Target sequence: MIDEAVLPHLVDVLTAGTRTDRYGNEVEDWASPSRQSARAWMQQQTSAEETDQRNAQIGEWTLICNPVDVDGNPLAVTGASRVEWNSSTFEVAGPAGPAWSPEELHHYEVRLRVVEG

Starting binder sequence: SNISKKELEEVKNKMRKVQKRLEKLIKKGLTPKEGMKEAEKAMKEAEKIFKEAIKDFDPEDENQRELKVYYDRMMDYLNFYYRLFDMIDKRENQ

The predicted pose of the binder on its target:
């Protein structure tokens, strides 16, 4: 695990519940998501197309965090997860990437996209 | 050329000591620039250990293939700390 002294950001990772639609299918239910808080480093990825200073929150980000939440429970990060930080909401924008020390799971590196209309 | 299973484990143990030394330093506290320097030093030490153990890589030797996988993972792991400290340094020193 990364020493939390080098992870100054506090993020919330949200997981949808499920419900049954009128056809009997299980679908995502964002009415009351589960929420886990985690220590992290939030890194904005800069591209030439994102030079507008007023839109610094728009674009791709990388979440770097341990595989546990602040309570010590396993942190759930999936392709359907959302992340809240600094009054912005992000969605997972690619394969969630476990990162390994040579012998064990060490941390997550997760690509994110800002949720924007 | 071949390496024995015992030699494989000995080389892994040398690299593991490099990893654990870096982790202890990080736990005690490092500035971002110190962290980058120590991570780079650890990568150079791991590379030296690997090159001294395998002069001419033989892809048909199972133990050499296993050591190469371990070495590549170690380098990725050590480089992660370099990258993290670099990110912190850049944000703190505008």
């Amino acid at each position: 695990m990364i020493d939390e002294a080098v992870l100054p950001h506090l993020v919330d990772v949200l997981t949808a519940g499920t419900r049954t639609d009128r056809y009997g299918n299980e679908v995502e239910d964002w009415a009351s998501p589960s929420r886990q808080s985690a220590r992290a480093w939030m890194q904005q990825q800069t591209s030439a197309e994102e030079t507008d200073q007023r839109n610094a929150q728009i674009g791709e980000w990388t979440l770097i965090c341990n595989p546990v939440d602040v309570d010590g429970n396993p942190l759930a990060v999936t392709g359907a997860s959302r992340v809240e930080w600094n009054s912005s909401t992000f969605e997972v924008a690619g394969p969630a990437g476990p990162a390994w020390s040579p012998e064990e799971l060490h941390h997550y590196e997760v690509r994110l996209r800002v949720v924007e209309g | 050329s071949n390496i024995s299973k015992k030699e494989l484990e000995e080389v892994k143990n040398k690299m593991r000591k490099v990893q654990k030394r870096l982790e202890k330093l990080i736990k005690k506290g490092l500035t971002p620039k110190e962290g980058m320097k120590e991570a780079e030093k650890a990568m150079k030490e791991a590379e030296k250990i690997f090159k001294e153990a395998i002069k001419d890589f033989d892809p048909e030797d199972e133990n050499q293939r296993e050591l190469k996988v371990y070495y590549d993972r170690m380098m990725d792991y050590l480089n992660f700390y370099y990258r993290l400290f670099d990110m912190i340094d850049k944000r703190e020193n505008q």

The target is a head-to-tail stopper protein. Its site combines strand residues W41, Q43, I64, W100, S101, H106, H107 and E109 with loop residues M1, I2, D3, V6, P102 and E103. All structures and binding changes described here are computed predictions, not measurements.

The 94-residue binder lays helix 3 across this site. Binder Y70, R73, M74 and Y77 gather around target P102, binder F80 sits among target I2, I64, H107 and E109, and binder L84, M87, I88 and R91 surround target W41. From helix 1, binder R16 forms a salt bridge with target E103. Each trial mutates the template, the best binder so far, and is compared with it.

## Trial 1

M74R/F80M: predicted to be a much worse binder. In the template, M74 rests on target P102 and F80 lies against target I2, I64, H107 and E109. The variant has no reliable placement on the target. Putting a charge beside proline or exchanging a broad ring for a flexible chain could each undermine nonpolar packing, but their effects cannot be separated.

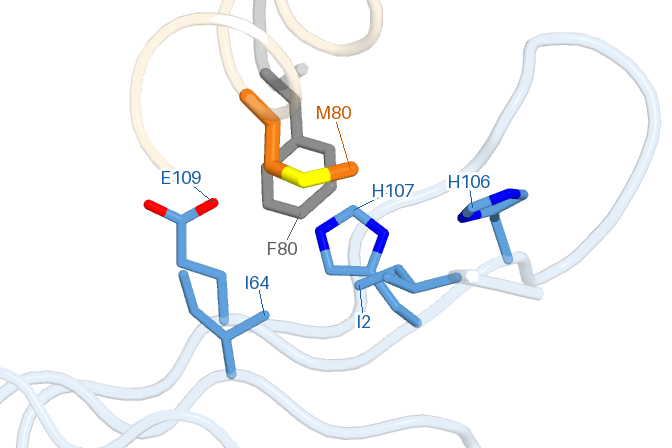
F80M beside target I2, I64, H106, H107 and E109, with the old side chain gray, the new one orange and target residues blue. The close-ups each come from a single predicted structure, whose polar contacts are dashed; the text follows the consensus of the predictions, so the two can differ.

## Trial 2

Predicted engagement of the target by the Q19N/Y77S/F80Y/R91I variant wanes sharply, and its bound position is uncertain. Binder Q19 only grazes the target, but Y77S removes a ring covering target S101, P102 and H106. F80Y adds a hydroxyl at a packed position, and R91I removes the group that hydrogen-bonds to target H9 and the M42 backbone. Any of these may contribute.

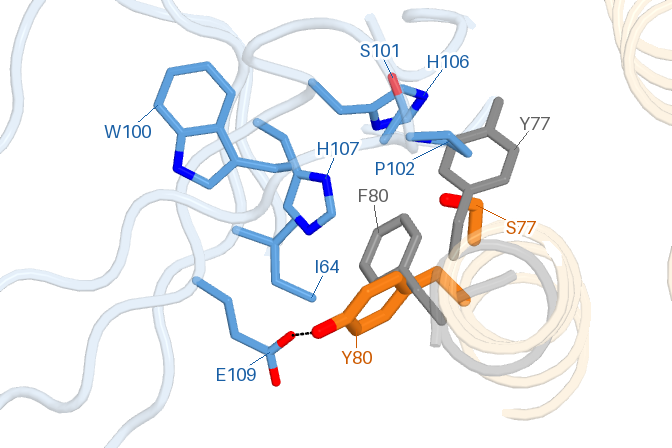
F80Y and Y77S with target I64, W100, S101, P102, H106, H107 and E109.

## Trial 3

For F50Q/I54L/R91K, the model expects binding to rise. Binder positions 50 and 54, in helix 2, make no lasting target contact before or after. Binder K91 still lies against target W41 but lacks arginine's hydrogen bonds to target H9 and the M42 backbone. Those bonds thus appear dispensable, although the contacts do not explain the gain. This variant becomes the template.

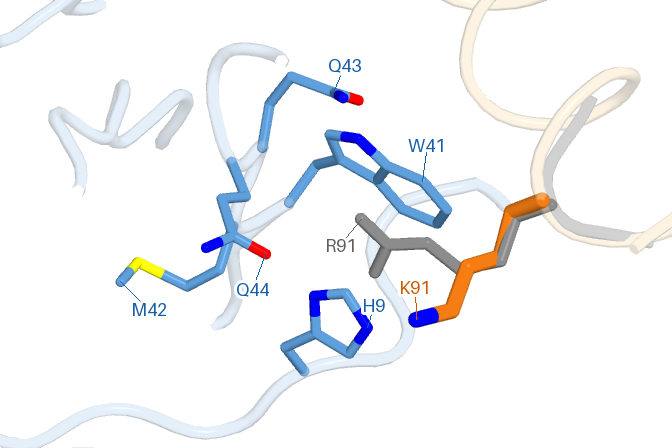
R91K with target H9, W41, M42, Q43 and Q44.

## Trial 4

R16K/Y81F/I88W/K91M: probably a much worse binder, according to the model. Binder K16 keeps the salt bridge to target E103, and W88 and M91 both still meet target W41. However, F81 loses tyrosine's contact with target H106, while binder F80 and F85 lose target E109 and V6, respectively. These losses at unmutated positions suggest that helix 3 seats less well.

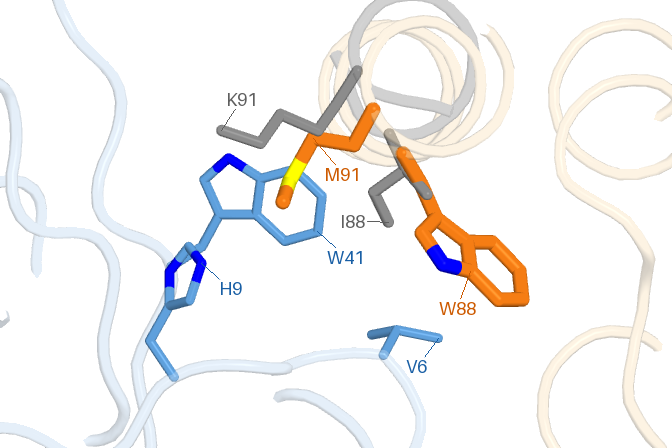
I88W and K91M with target V6, H9 and W41.

## Trial 5

Modelled engagement by the K27R/L84W/F85Y/I88N variant drops steeply, leaving no dependable bound structure. Binder K27 only brushes target D3, whereas L84, F85 and I88 together cover target V6 and W41. Tryptophan may crowd this hydrophobic patch, and tyrosine and asparagine bring polar groups that are costly to bury without partners.

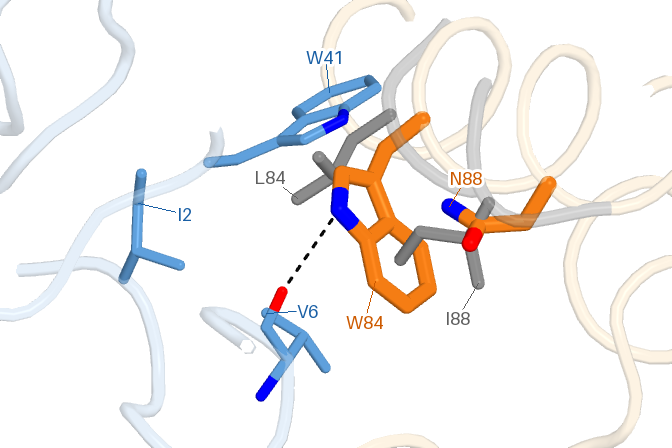
L84W and I88N with target I2, V6 and W41.

## Trial 6

For R16L/Y70W/F80Y/Y81V, the model expects binding to fall substantially and cannot place the binder with confidence. Leucine at 16 cannot form the salt bridge to target E103, and valine at 81 has less reach toward target H106. The rings at binder positions 70 and 80 also grow, so both lost pairing and poor fit are plausible causes.

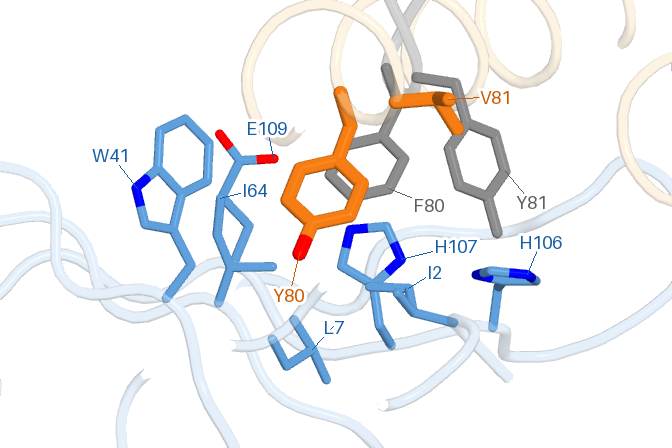
F80Y and Y81V with target I2, L7, W41, I64, H106, H107 and E109.

## Trial 7

R16K/R73L/Y81R: computed to be a far weaker binder. The binder adopts a different pose. Its residue 16 leaves target E103 for T46, residue 73 loses target P102, and residue 81 trades packing against target H106 for a salt bridge with E109. The new charge pair apparently does not compensate for the original arrangement.

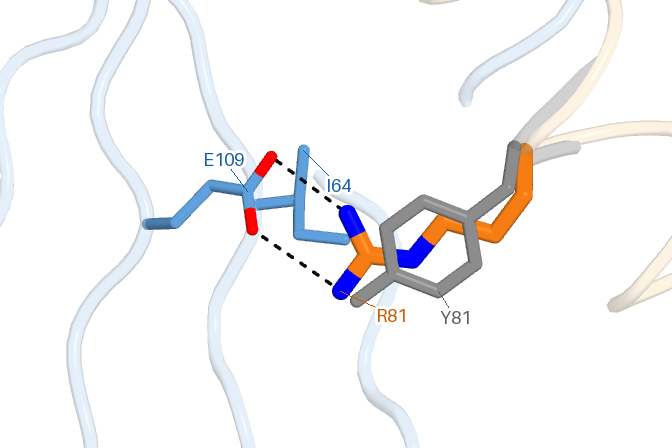
Y81R with target I64 and E109, the old binder superimposed on the new pose.

## Trial 8

Predicted engagement by the N2K/A42S/Q64M/R65K variant intensifies. Binder position 2 lies in a loop, 42 in helix 2, and 64 and 65 in helix 3. None touches the target consistently in either design, so contacts offer no explanation, although an effect on the binder's own fold is possible. All four mutations enter the template.

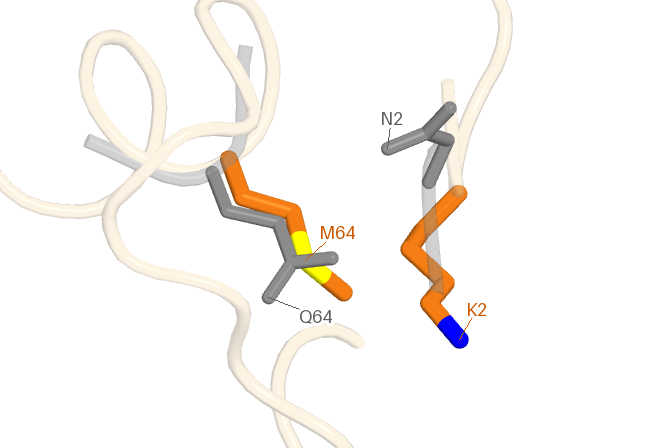
N2K and Q64M, with no target residue near enough to draw.

## Trial 9

For R16K/Y70F, binding is expected to fall. Binder K16 retains the salt bridge to target E103. F70 still packs against target P102 and E103 but lacks the hydroxyl through which the template's Y70 hydrogen-bonds to E103. Both mutations are conservative, and this trial cannot assign the decline to either.

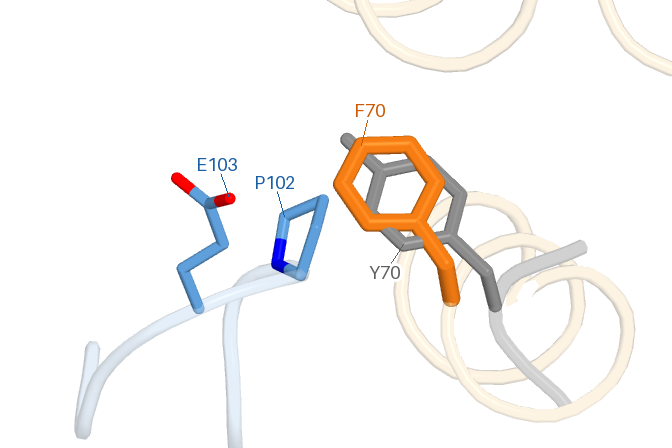
Y70F with target P102 and E103.

## Trial 10

K27Q/M74F/L84F/M87V: predicted to bind much less well. Binder Q27 and F74 keep their predecessors' contacts, with target D3 (faintly) and P102. The larger F84 gains target I64 while the shorter V87 loses it, and binder F80 and F85 lose target E109 and V6, respectively. Redistributing bulk along helix 3 seems to spoil the fit even though the face stays hydrophobic.

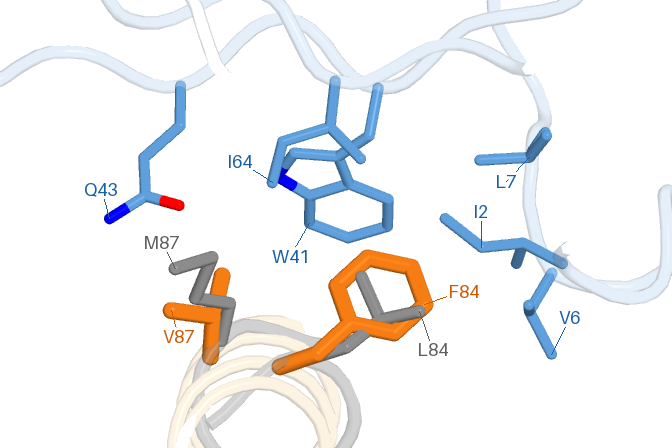
L84F and M87V with target I2, V6, L7, W41, Q43 and I64.

## Trial 11

Computed engagement by the K27R/Y70D variant wanes. Binder R27, like lysine, scarcely reaches target D3. D70 only skims target P102 and loses both the packing and the hydrogen bond with E103. Elsewhere, binder R73 gains target S101 and binder F80 loses target E109. A short carboxylate probably covers proline poorly and may be repelled by the adjacent glutamate.

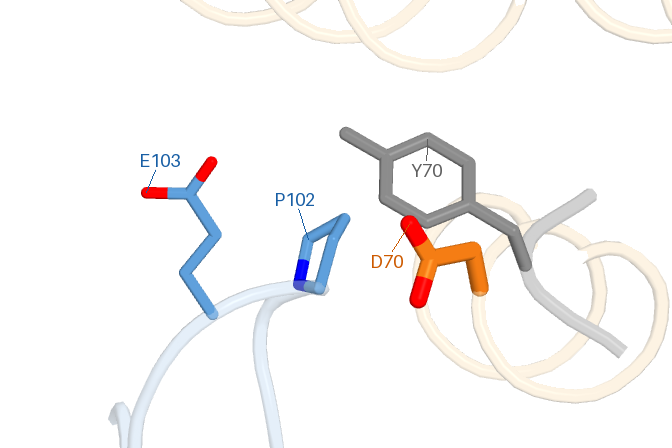
Y70D with target P102 and E103.

## Trial 12

For Y70F/R73M/K91V, the model expects binding to fall. Binder F70 and M73 remain on target P102, and V91 on target W41, but position 70 no longer contacts target E103. Removing two positive charges may also be unfavorable against this acidic target, though no mutation is tested alone.

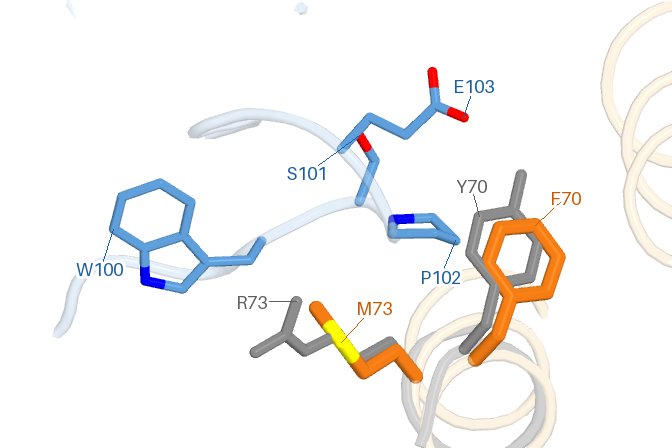
R73M and Y70F with target W100, S101, P102 and E103.

## Trial 13

S42A/Q50F/K65R/K91R: probably a worse binder, by the model's estimate. All four mutations restore starting residues. Binder positions 42, 50 and 65 still have no stable target contact, while R91 keeps target W41 and regains its hydrogen bond to target H9. The contacts do not account for the decline, and an added hydrogen bond evidently does not guarantee a better prediction.

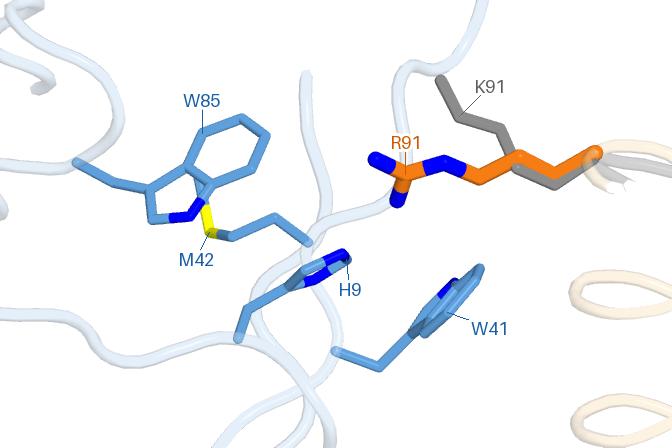
K91R with target H9, W41, M42 and W85.

## Trial 14

Predicted engagement by the Y70E/Y81V/M87F variant weakens greatly, and no trustworthy pose emerges. Y70E places a negative charge near target E103, and Y81V removes the ring that meets target H106. M87F puts a rigid ring where flexible methionine fits among target W41, Q43 and I64. Repulsion, lost packing and crowding could all play a part.

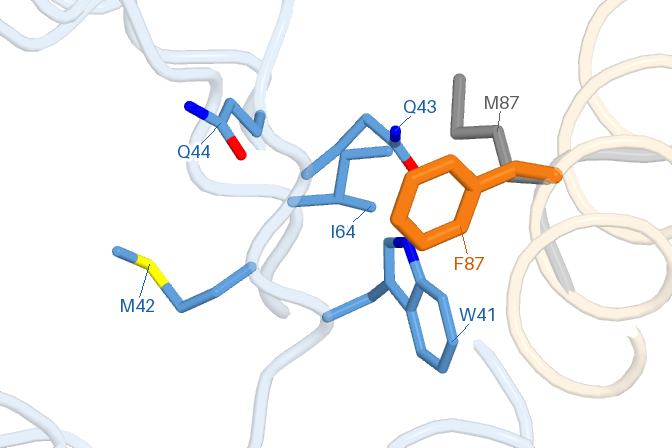
M87F with target W41, M42, Q43, Q44 and I64, the variant superimposed on the template's pose.

## Trial 15

For K27R/Y70L, the model expects binding to rise. Binder R27 stays in marginal contact with target D3. L70 packs against target P102 and gives up tyrosine's contacts with E103, so that hydrogen bond is not essential. This variant differs from that of trial 11 only at position 70, which shows that leucine is favored over aspartate, presumably because it suits the nonpolar proline ring. The gain over the template may still owe something to K27R. Both mutations are carried forward.

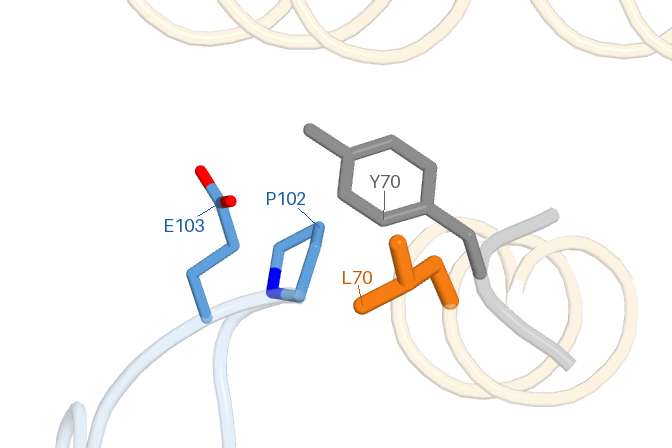
Y70L with target P102 and E103.

## Trial 16

I26H/R27H/F80V/M87L: predicted to be a far worse binder, with no well-defined position on the target. Binder I26 and R27 are peripheral, near target D3, whereas F80 and M87 both pack against target I64 within the interface. Valine probably cannot fill the space of F80, although branched leucine at 87 and the histidines may also matter. The template is retained.

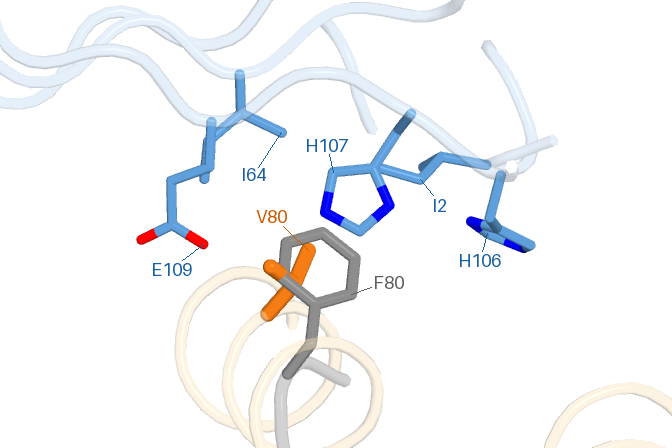
F80V with target I2, I64, H106, H107 and E109.

## Final design and target preferences

The best design is the trial 15 variant, which carries N2K/K27R/A42S/F50Q/I54L/Q64M/R65K/Y70L/R91K. Its interface is confidently modelled, and it is predicted to bind far better than the starting binder.

Final binder sequence: SKISKKELEEVKNKMRKVQKRLEKLIRKGLTPKEGMKEAEKSMKEAEKIQKEALKDFDPEDENMKELKVLYDRMMDYLNFYYRLFDMIDKKENQ

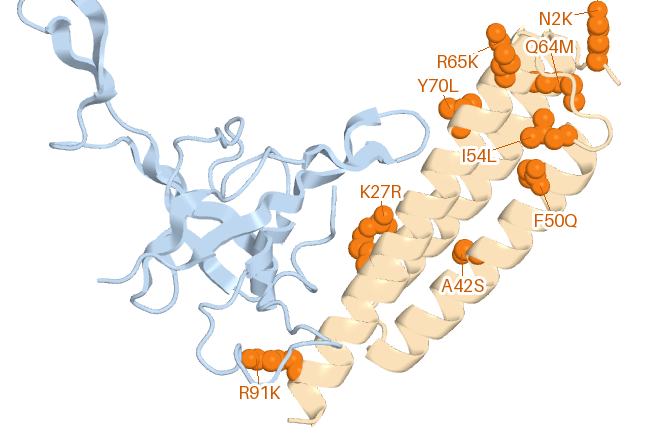
The final complex, with the target pale blue, the binder pale orange and side chains that differ from the start as orange spheres.

The predictions favor a closely fitted, mostly nonpolar face on helix 3. At one end, binder L70, R73 and M74 cover target P102, with R73 also meeting target W100 and hydrogen-bonding to the P102 backbone, while binder R16 pairs with target E103. In the middle, the binder's aromatic Y77 and Y81 meet target H106, and its F80 lies among target I2, I64, H107 and E109. At the other end, binder F85 covers target V6, and the aliphatic chains of binder L84, M87, I88 and K91 enclose target W41. Hydrogen bonds from binder positions 70 and 91 appear optional, and mutations away from the interface can help.

The predictions disfavor an acidic residue at binder position 70. Every variant that replaces R16, R73, M74, Y77, F80 or Y81, or alters the shape or polarity of L84, F85, M87 or I88, also fares worse. Because those mutations occur in combination, they support preserving this face as a whole more firmly than they show any one residue to be indispensable.